# Mutating an antibody Fv against nucleoid-associated protein CL888_03780

The target is the bacterial nucleoid-associated protein CL888_03780: MFGNMKEMLKQAQNMKSQMKKIKKELESIEVEGVSANGACKITMTADMKTKNVEIDETLLSSEAYVIENAIKIAVNDALEDAKDTSAKKLKAVTGGLTDGLPGF

The starting heavy chain (HC) and light chain (LC), each numbered sequentially: VH: QVQLVQSGAEVKKPGASVKVSCKASGYTFTKYYIHWVRQAPGQGLEWMGWIKGSGSNTNFAQIFQGRVTLTRDTSISTAYMDLNRLKSDDTAVYYCARSRLLDRGGYYLGMDVWGAGTTVTVSS VL: DIQMTQSPSSLSASVGDRVTITCQASQDIGKFLNWYQQQPGKAPKLLIYDASKLHTGVPSRFSGSGSGTDFTFTISSLQPEDIGTYYCQQGFNGSTFGGGTKLEIK

Computed backbone of the complex, before any changes:
Amino acid sequence: MFGNMKEMLKQAQNMKSQMKKIKKELESIEVEGVSANGACKITMTADMKTKNVEIDETLLSSEAYVIENAIKIAVNDALEDAKDTSAKKLKAVTGGLTDGLPGF
Amino acid sequence: QVQLVQSGAEVKKPGASVKVSCKASGYTFTKYYIHWVRQAPGQGLEWMGWIKGSGSNTNFAQIFQGRVTLTRDTSISTAYMDLNRLKSDDTAVYYCARSRLLDRGGYYLGMDVWGAGTTVTVSS
Amino acid sequence: DIQMTQSPSSLSASVGDRVTITCQASQDIGKFLNWYQQQPGKAPKLLIYDASKLHTGVPSRFSGSGSGTDFTFTISSLQPEDIGTYYCQQGFNGSTFGGGTKLEIK
Repeated sequence: MFGNMKEMLKQAQNMKSQMKKIKKELESIEVEGVSANGACKITMTADMKTKNVEIDETLLSSEAYVIENAIKIAVNDALEDAKDTSAKKLKAVTGGLTDGLPGF
Repeated sequence: QVQLVQSGAEVKKPGASVKVSCKASGYTFTKYYIHWVRQAPGQGLEWMGWIKGSGSNTNFAQIFQGRVTLTRDTSISTAYMDLNRLKSDDTAVYYCARSRLLDRGGYYLGMDVWGAGTTVTVSS
Repeated sequence: DIQMTQSPSSLSASVGDRVTITCQASQDIGKFLNWYQQQPGKAPKLLIYDASKLHTGVPSRFSGSGSGTDFTFTISSLQPEDIGTYYCQQGFNGSTFGGGTKLEIK
């Protein structure tokens, strides 16, 4: 009974260390969100920090609400890619224990 | 030479699943989307969804949500479309096509290269 | 999903005629509309992107115009090889094809 507890604590400490490492890796992994035939491109890190916003002049000639919609679409596209990327990295370490948890 | 090579024709029964492959060559696979577009006999083009070559993020037409899964293997530059719970009206030619993200300087995002299509027949 | 309404659904014209096809989006998509030709038994072929820009190798008799919700595709002088079905496609949010326009040569 207590031998299983010692083994579980060591596994928990190893997982905590690996997760700290992965969170640091996510800061350097970049993802892209896109809209408007690619005229709007958002670059984010996998930990959801925006790195770059590119808007082509083809989109800039549009009405403001078209530009705003394109940005919204591209941001949401990038956020979904960041979420997928972070979830896959965490799943590889945790064996799926963190499935569906935000922030990992 | 840029090309997309699709897997061969499939005959399936209702309720089954099908997996169609699309192997890319002649370009940097991870810089493009792969789109899946189908065409039933005598009908128009129907967009199913896309997957990014560099990730697993997908977007689907609402009618296909829950039935289609798009995946890819960047090590062999290949995209896959899985359609489950097949019905007779899923009989169609299934195309893959690529589109590129705009770089600064005016690249376009049209579907500029298409596969030859894969015929999927669903019959009892 | 953004809906695309294409008209006419079919048309018949003679060599040398000016042909016009229209496409209407259910919401403002800027200039982010593309045009394709599909000849019988073949995969579609990109003709025009961003409403008006010709794809590489496409003859100058093909043109496109419009922005927002209303778009026009034109063949200035119809040629025998222009037979096929023409599709518009929005690229603003995901993708949506119009219903197609079947073009027959008299």

All structures and binding outcomes here are computed, not measured.

## The HC loops

The first variant is HC Ser56Ile/Asn57His. Ser56 hydrogen-bonds to target Lys88, and Asn57 rests against target Asp81 on the same helix. Predicted affinity rises sharply, and this becomes the template. Ile56 lies against target Asp84 and Lys88, while His57 hydrogen-bonds to Asp77 and Asp84 and touches Glu80 and Asp81. A ring that can donate hydrogen bonds plausibly suits this acidic face, though either mutation could contribute.

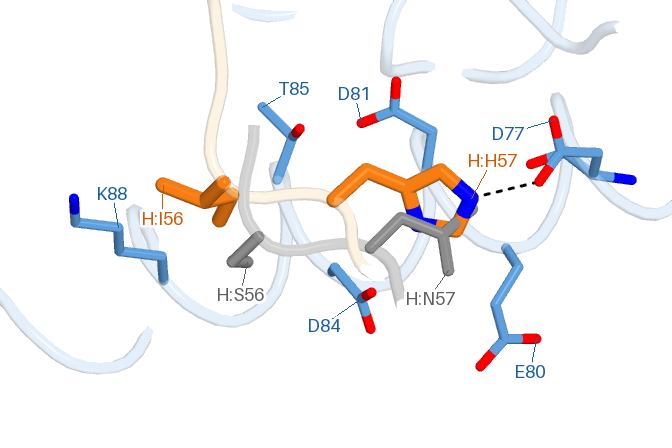
HC Ser56Ile/Asn57His beside target Asp77, Glu80, Asp81, Asp84 and Lys88, with old side chains gray, new ones orange and target residues blue. Each close-up shows one of several predicted models, with close polar atoms joined by dashes; a bond that most other predictions lack is treated as absent in the text.

Next comes HC Leu101Ser/Leu102Arg in CDR-H3. Leu101 only grazes target Glu32, while Leu102 touches target Gly38 and bonds through its backbone to Lys41. The variant ranks higher and is the new template. Ser101 and HC Tyr33 now hydrogen-bond to Glu32, and Arg102 bonds to the target's Asn37 backbone and reaches Asp56. Polar side chains probably suit these acidic neighbors better than leucines do.

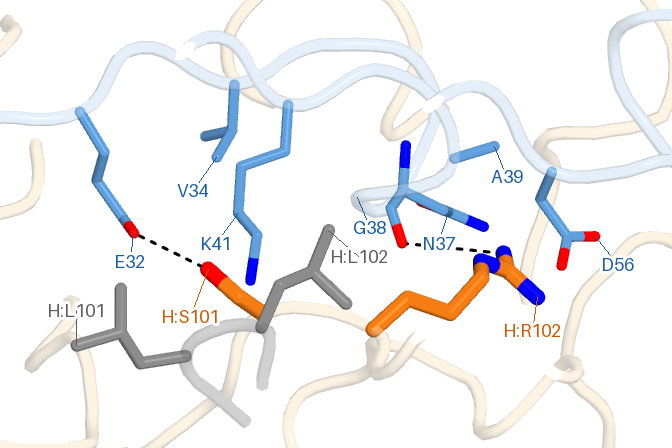
HC Leu101Ser/Leu102Arg with target Glu32, Asn37, Gly38, Lys41 and Asp56.

## The target's helices and Ala36–Gly38 loop

HC His57Asn/LC Phe92Leu changes the histidine bonded to target Asp77 and Asp84, plus a ring nestled among target Ala36, Val66, Asn69, Ala70 and Ile73. Computed binding goes down steeply. Asn57 bonds to Asp81 and the Glu32 backbone instead, and Leu92 keeps only Ala36 and Ala70. Leucine seems too small to cover this largely nonpolar patch, but the histidine's loss may matter too.

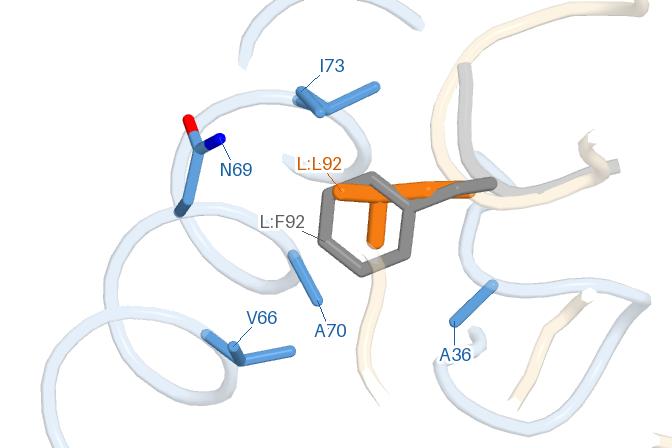
LC Phe92Leu with target Ala36, Val66, Asn69, Ala70 and Ile73.

In HC Ile56Val/LC Leu33Ile, the original Ile56 leans on target Asp84 and Lys88, and Leu33 is at the fringe of target Asn37. Predicted affinity is essentially unchanged, so the template stays. Both replacements keep the same contacts, suggesting that a smaller branched side chain suffices at HC 56.

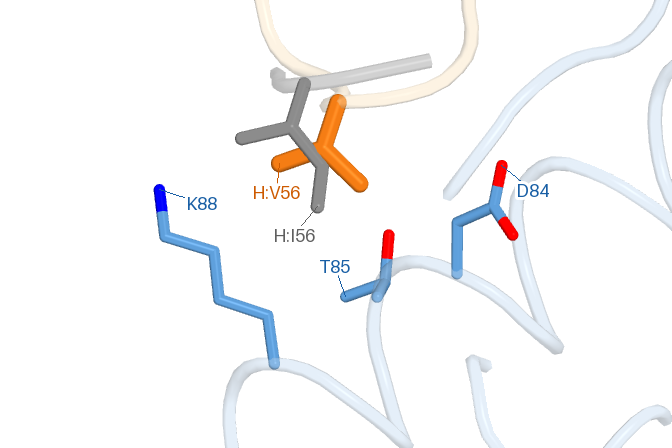
HC Ile56Val with target Asp84, Thr85 and Lys88.

HC Leu109Asp/LC Phe32Leu replaces a leucine touching target Asn37 and a ring spanning target Ala36, Asn37, Ala39, Thr58 and Leu59. This is expected to reduce affinity. Asp109 finds no stable partner, and Leu32 reaches only Ala36. HC Arg104 gains a salt bridge to target Glu54, but other hydrogen bonds disappear, and thinner packing around the loop likely outweighs the gain.

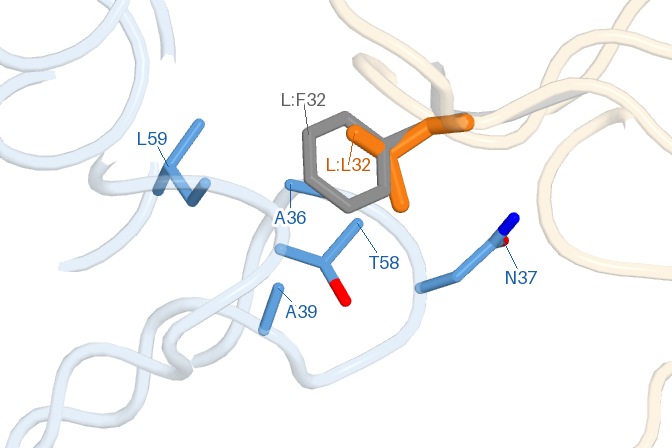
LC Phe32Leu with target Ala36, Asn37, Ala39, Thr58 and Leu59.

HC His57Leu/Arg102Lys alters the histidine on the acidic helix and the arginine lying along target Gly38, Ala39 and Asp56. It ranks far lower. Lys102 keeps those neighbors and adds a hydrogen bond to target Thr58, whereas Leu57 cannot bond to Asp77 or Asp84. That makes position 57 the likelier cause, although it is not isolated.

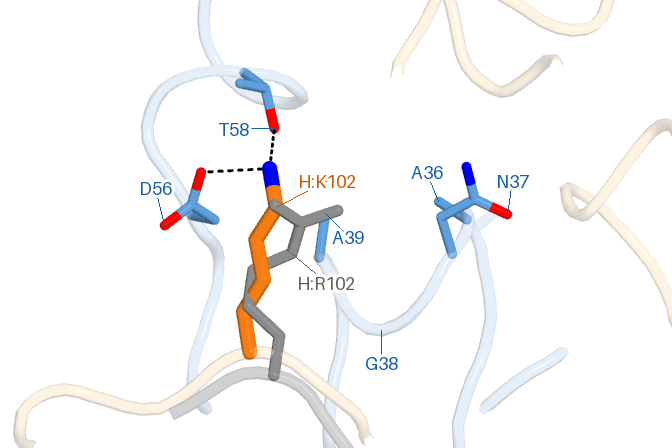
HC Arg102Lys with target Asn37, Gly38, Ala39, Asp56 and Thr58.

With LC Asn34Ile/Phe92Asn, the residues in question are a hydrogen-bond partner of target Asn37 and the ring covering target Val66, Ala70 and Ile73. Predicted affinity falls heavily. The complex cannot be modelled reliably, so the new contacts are unknown. Putting a nonpolar group at a polar site and a polar group at a nonpolar one could hurt on both counts.

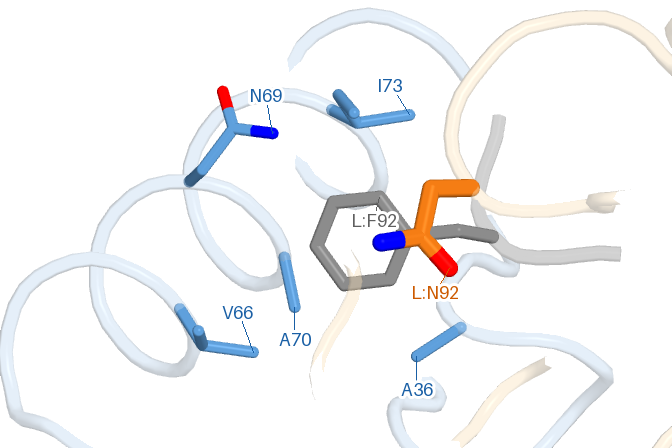
LC Phe92Asn with target Ala36, Val66, Asn69, Ala70 and Ile73.

LC Phe32Tyr/Phe92Leu changes both rings flanking target Ala36, one reaching toward Leu59 and the other toward Ile73. Computed binding goes down a long way, again without a trustworthy binding geometry. Leu92 already featured in a large drop, so the effect of tyrosine's hydroxyl cannot be separated out.

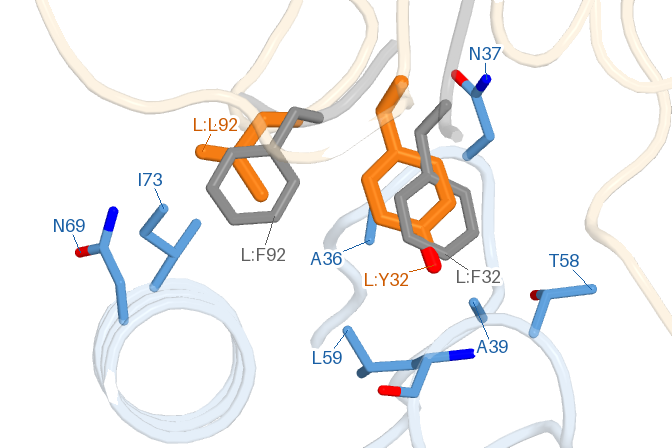
LC Phe32Tyr/Phe92Leu with target Ala36, Asn37, Thr58, Leu59, Asn69 and Ile73.

HC His57Arg/LC Asp50Arg puts arginine in place of residues that hydrogen-bond to target Asp77 and Asp84, and to target Asn37, respectively. The pair is expected to reduce affinity greatly, and the Fv's placement is uncertain. Adding positive charge near acidic residues is evidently no guarantee. Arginine may be too long for either site, and at LC 50 it also reverses the charge.

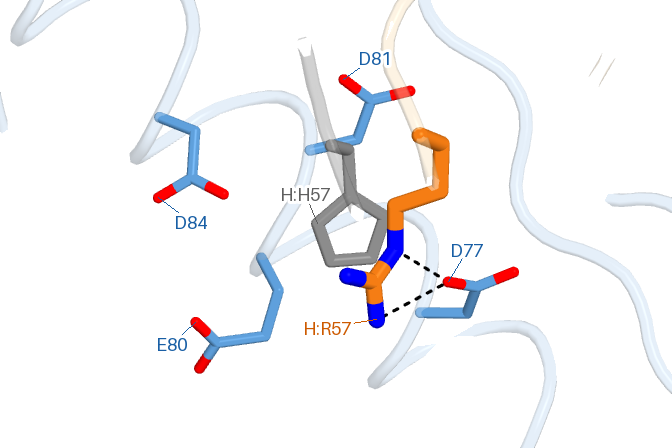
HC His57Arg with target Asp77, Glu80, Asp81 and Asp84.

## The LC loops and CDR-H3

LC Phe32Tyr/Asn93Leu modifies the ring between the target's loop and Leu59, along with an asparagine resting on target Ile73. The variant ranks much lower, and no dependable arrangement of the complex emerges. Both Tyr32 variants behave this way, so the hydroxyl may be poorly accommodated, but each carries another mutation.

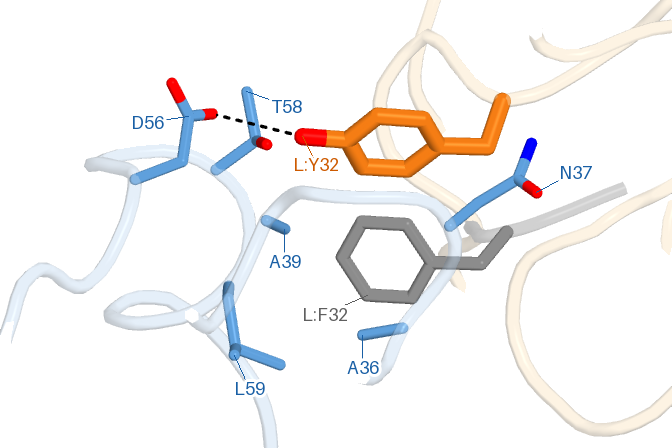
LC Phe32Tyr with target Ala36, Asn37, Ala39, Asp56, Thr58 and Leu59.

HC Gly110Leu/LC Asn93Asp pairs a glycine that has no lasting target contact with that same asparagine beside target Ile73. Predicted affinity rises, and both mutations enter the template. Leu110 only brushes target Asn37, Asp93 still touches Ile73, and HC Tyr108 gains a hydrogen bond to target Asp56. The mutated residues' own contacts explain little, though replacing a flexible glycine might steady CDR-H3.

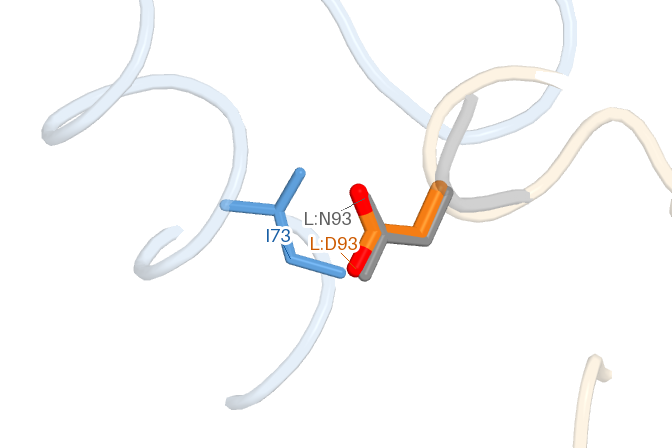
LC Asn93Asp with target Ile73.

LC Asp50Gly/Phe92Leu removes a carboxylate bonded to target Asn37 and revisits the ring on the Val66–Ile73 patch. Computed binding goes down markedly. Gly50 hardly reaches Asn37, and Leu92 loses Val66 and Asn69. LC Phe32 and Lys53 also let go of target Thr58. Leu92 keeps the backbone bond to target Ala36, so that bond alone seems insufficient.

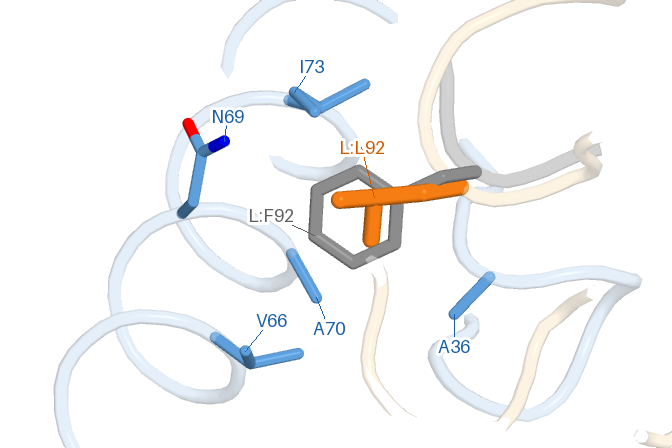
LC Phe92Leu with target Ala36, Val66, Asn69, Ala70 and Ile73.

LC Phe32Trp/Gly91Ala enlarges the ring beside target Leu59 and adds a methyl to a glycine whose backbone bonds to those of target Ala36 and Asn37. It ranks lower. Trp32 keeps the ring's contacts and bonds to the Ala36 backbone, but Ala91 loses its own bond there. HC Leu109 and LC Asn34 lose their bonds to Asn37, and HC Tyr108 changes partners. The added bulk probably disturbs a close fit around the loop.

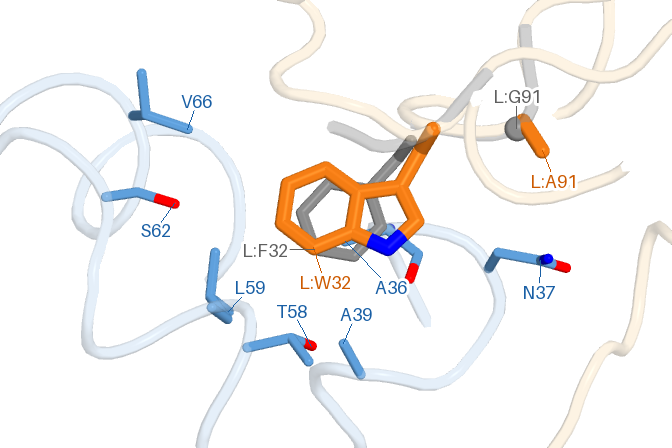
LC Phe32Trp/Gly91Ala with target Ala36, Asn37, Ala39, Thr58 and Leu59.

In HC Arg102Phe/LC Asp28Ile, the arginine being replaced forms a salt bridge with target Asp56 in the current template, and the aspartate hydrogen-bonds to target Tyr65 and touches Val66. Predicted affinity holds about level, and the template is kept. Phe102 retains the backbone bond to target Lys41 and meets Glu54, while Ile28 lies against Tyr65. The lost polar interactions look replaceable, although opposing effects could be cancelling.

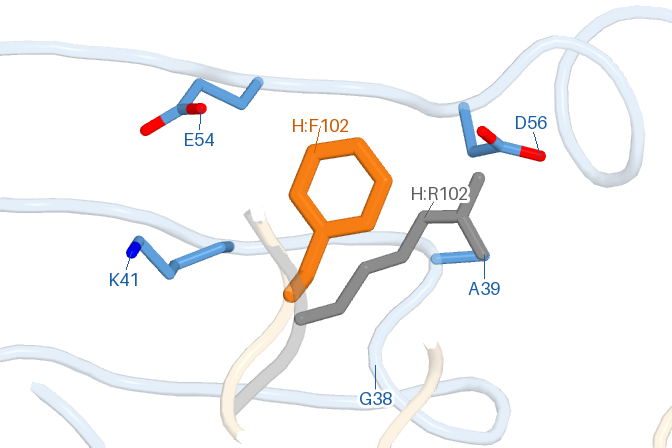
HC Arg102Phe with target Gly38, Ala39, Lys41, Glu54 and Asp56.

LC Phe32Leu/Asn34Gln shrinks the ring spanning the target's loop, Thr58 and Leu59, and lengthens an amide bonded to target Asn37. This is expected to reduce affinity. Leu32 again reaches only Ala36, Gln34 makes no hydrogen bond to Asn37, and LC Gly91 loses its bond to Ala36. Side-chain length appears to matter here even when the polar group is conserved.

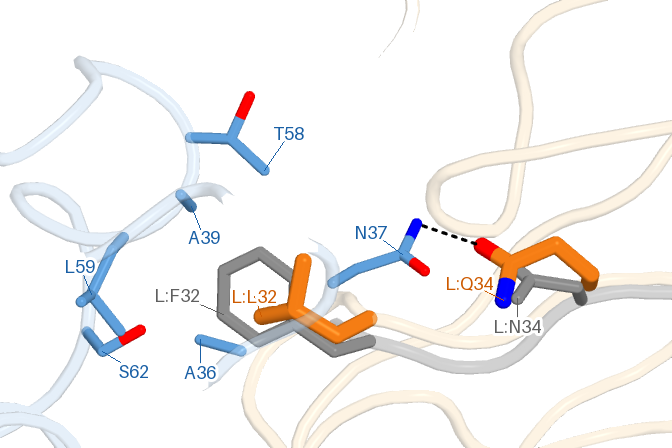
LC Phe32Leu/Asn34Gln with target Ala36, Asn37, Ala39, Thr58 and Leu59.

## The interface as a whole

The best design carries HC Ser56Ile/Asn57His/Leu101Ser/Leu102Arg/Gly110Leu and LC Asn93Asp. It ranks far higher than the start and has a confidently predicted interface.

Its sequence is: VH: QVQLVQSGAEVKKPGASVKVSCKASGYTFTKYYIHWVRQAPGQGLEWMGWIKGSGIHTNFAQIFQGRVTLTRDTSISTAYMDLNRLKSDDTAVYYCARSRSRDRGGYYLLMDVWGAGTTVTVSS VL: DIQMTQSPSSLSASVGDRVTITCQASQDIGKFLNWYQQQPGKAPKLLIYDASKLHTGVPSRFSGSGSGTDFTFTISSLQPEDIGTYYCQQGFDGSTFGGGTKLEIK

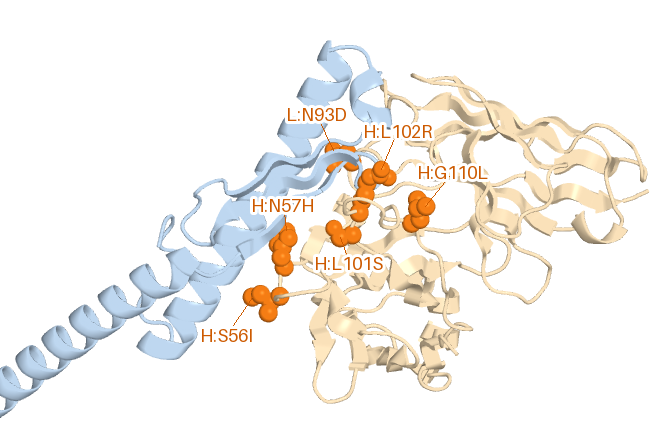
The final complex, with the target pale blue, the binder pale orange and side chains that differ from the start as orange spheres.

Because mutations come in pairs, preferences at single positions are inferences. The predictions favor a snug grip on the target's Ala36–Gly38 loop. Phenylalanines at LC 32 and 92 flank it and cover the neighboring nonpolar surfaces. LC Asn34 and Asp50 offer short polar side chains to target Asn37, while LC Gly91 and HC Leu109 bond to the loop's backbone.

On the target's acidic helix, the predictions favor histidine at HC 57, alongside a branched nonpolar residue at HC 56. HC Lys52 supplies salt bridges to target Asp77 and Asp81, and HC Tyr33 and Ser101 donate hydrogen bonds to target Glu32. HC Leu110 with LC Asp93 is also favored, for less clear reasons. HC 102 and LC 28 seem more tolerant.

The predictions argue against shrinking either LC phenylalanine, adding a hydroxyl or extra bulk around LC 32 and 91, replacing HC His57, or disturbing the partners of target Asn37.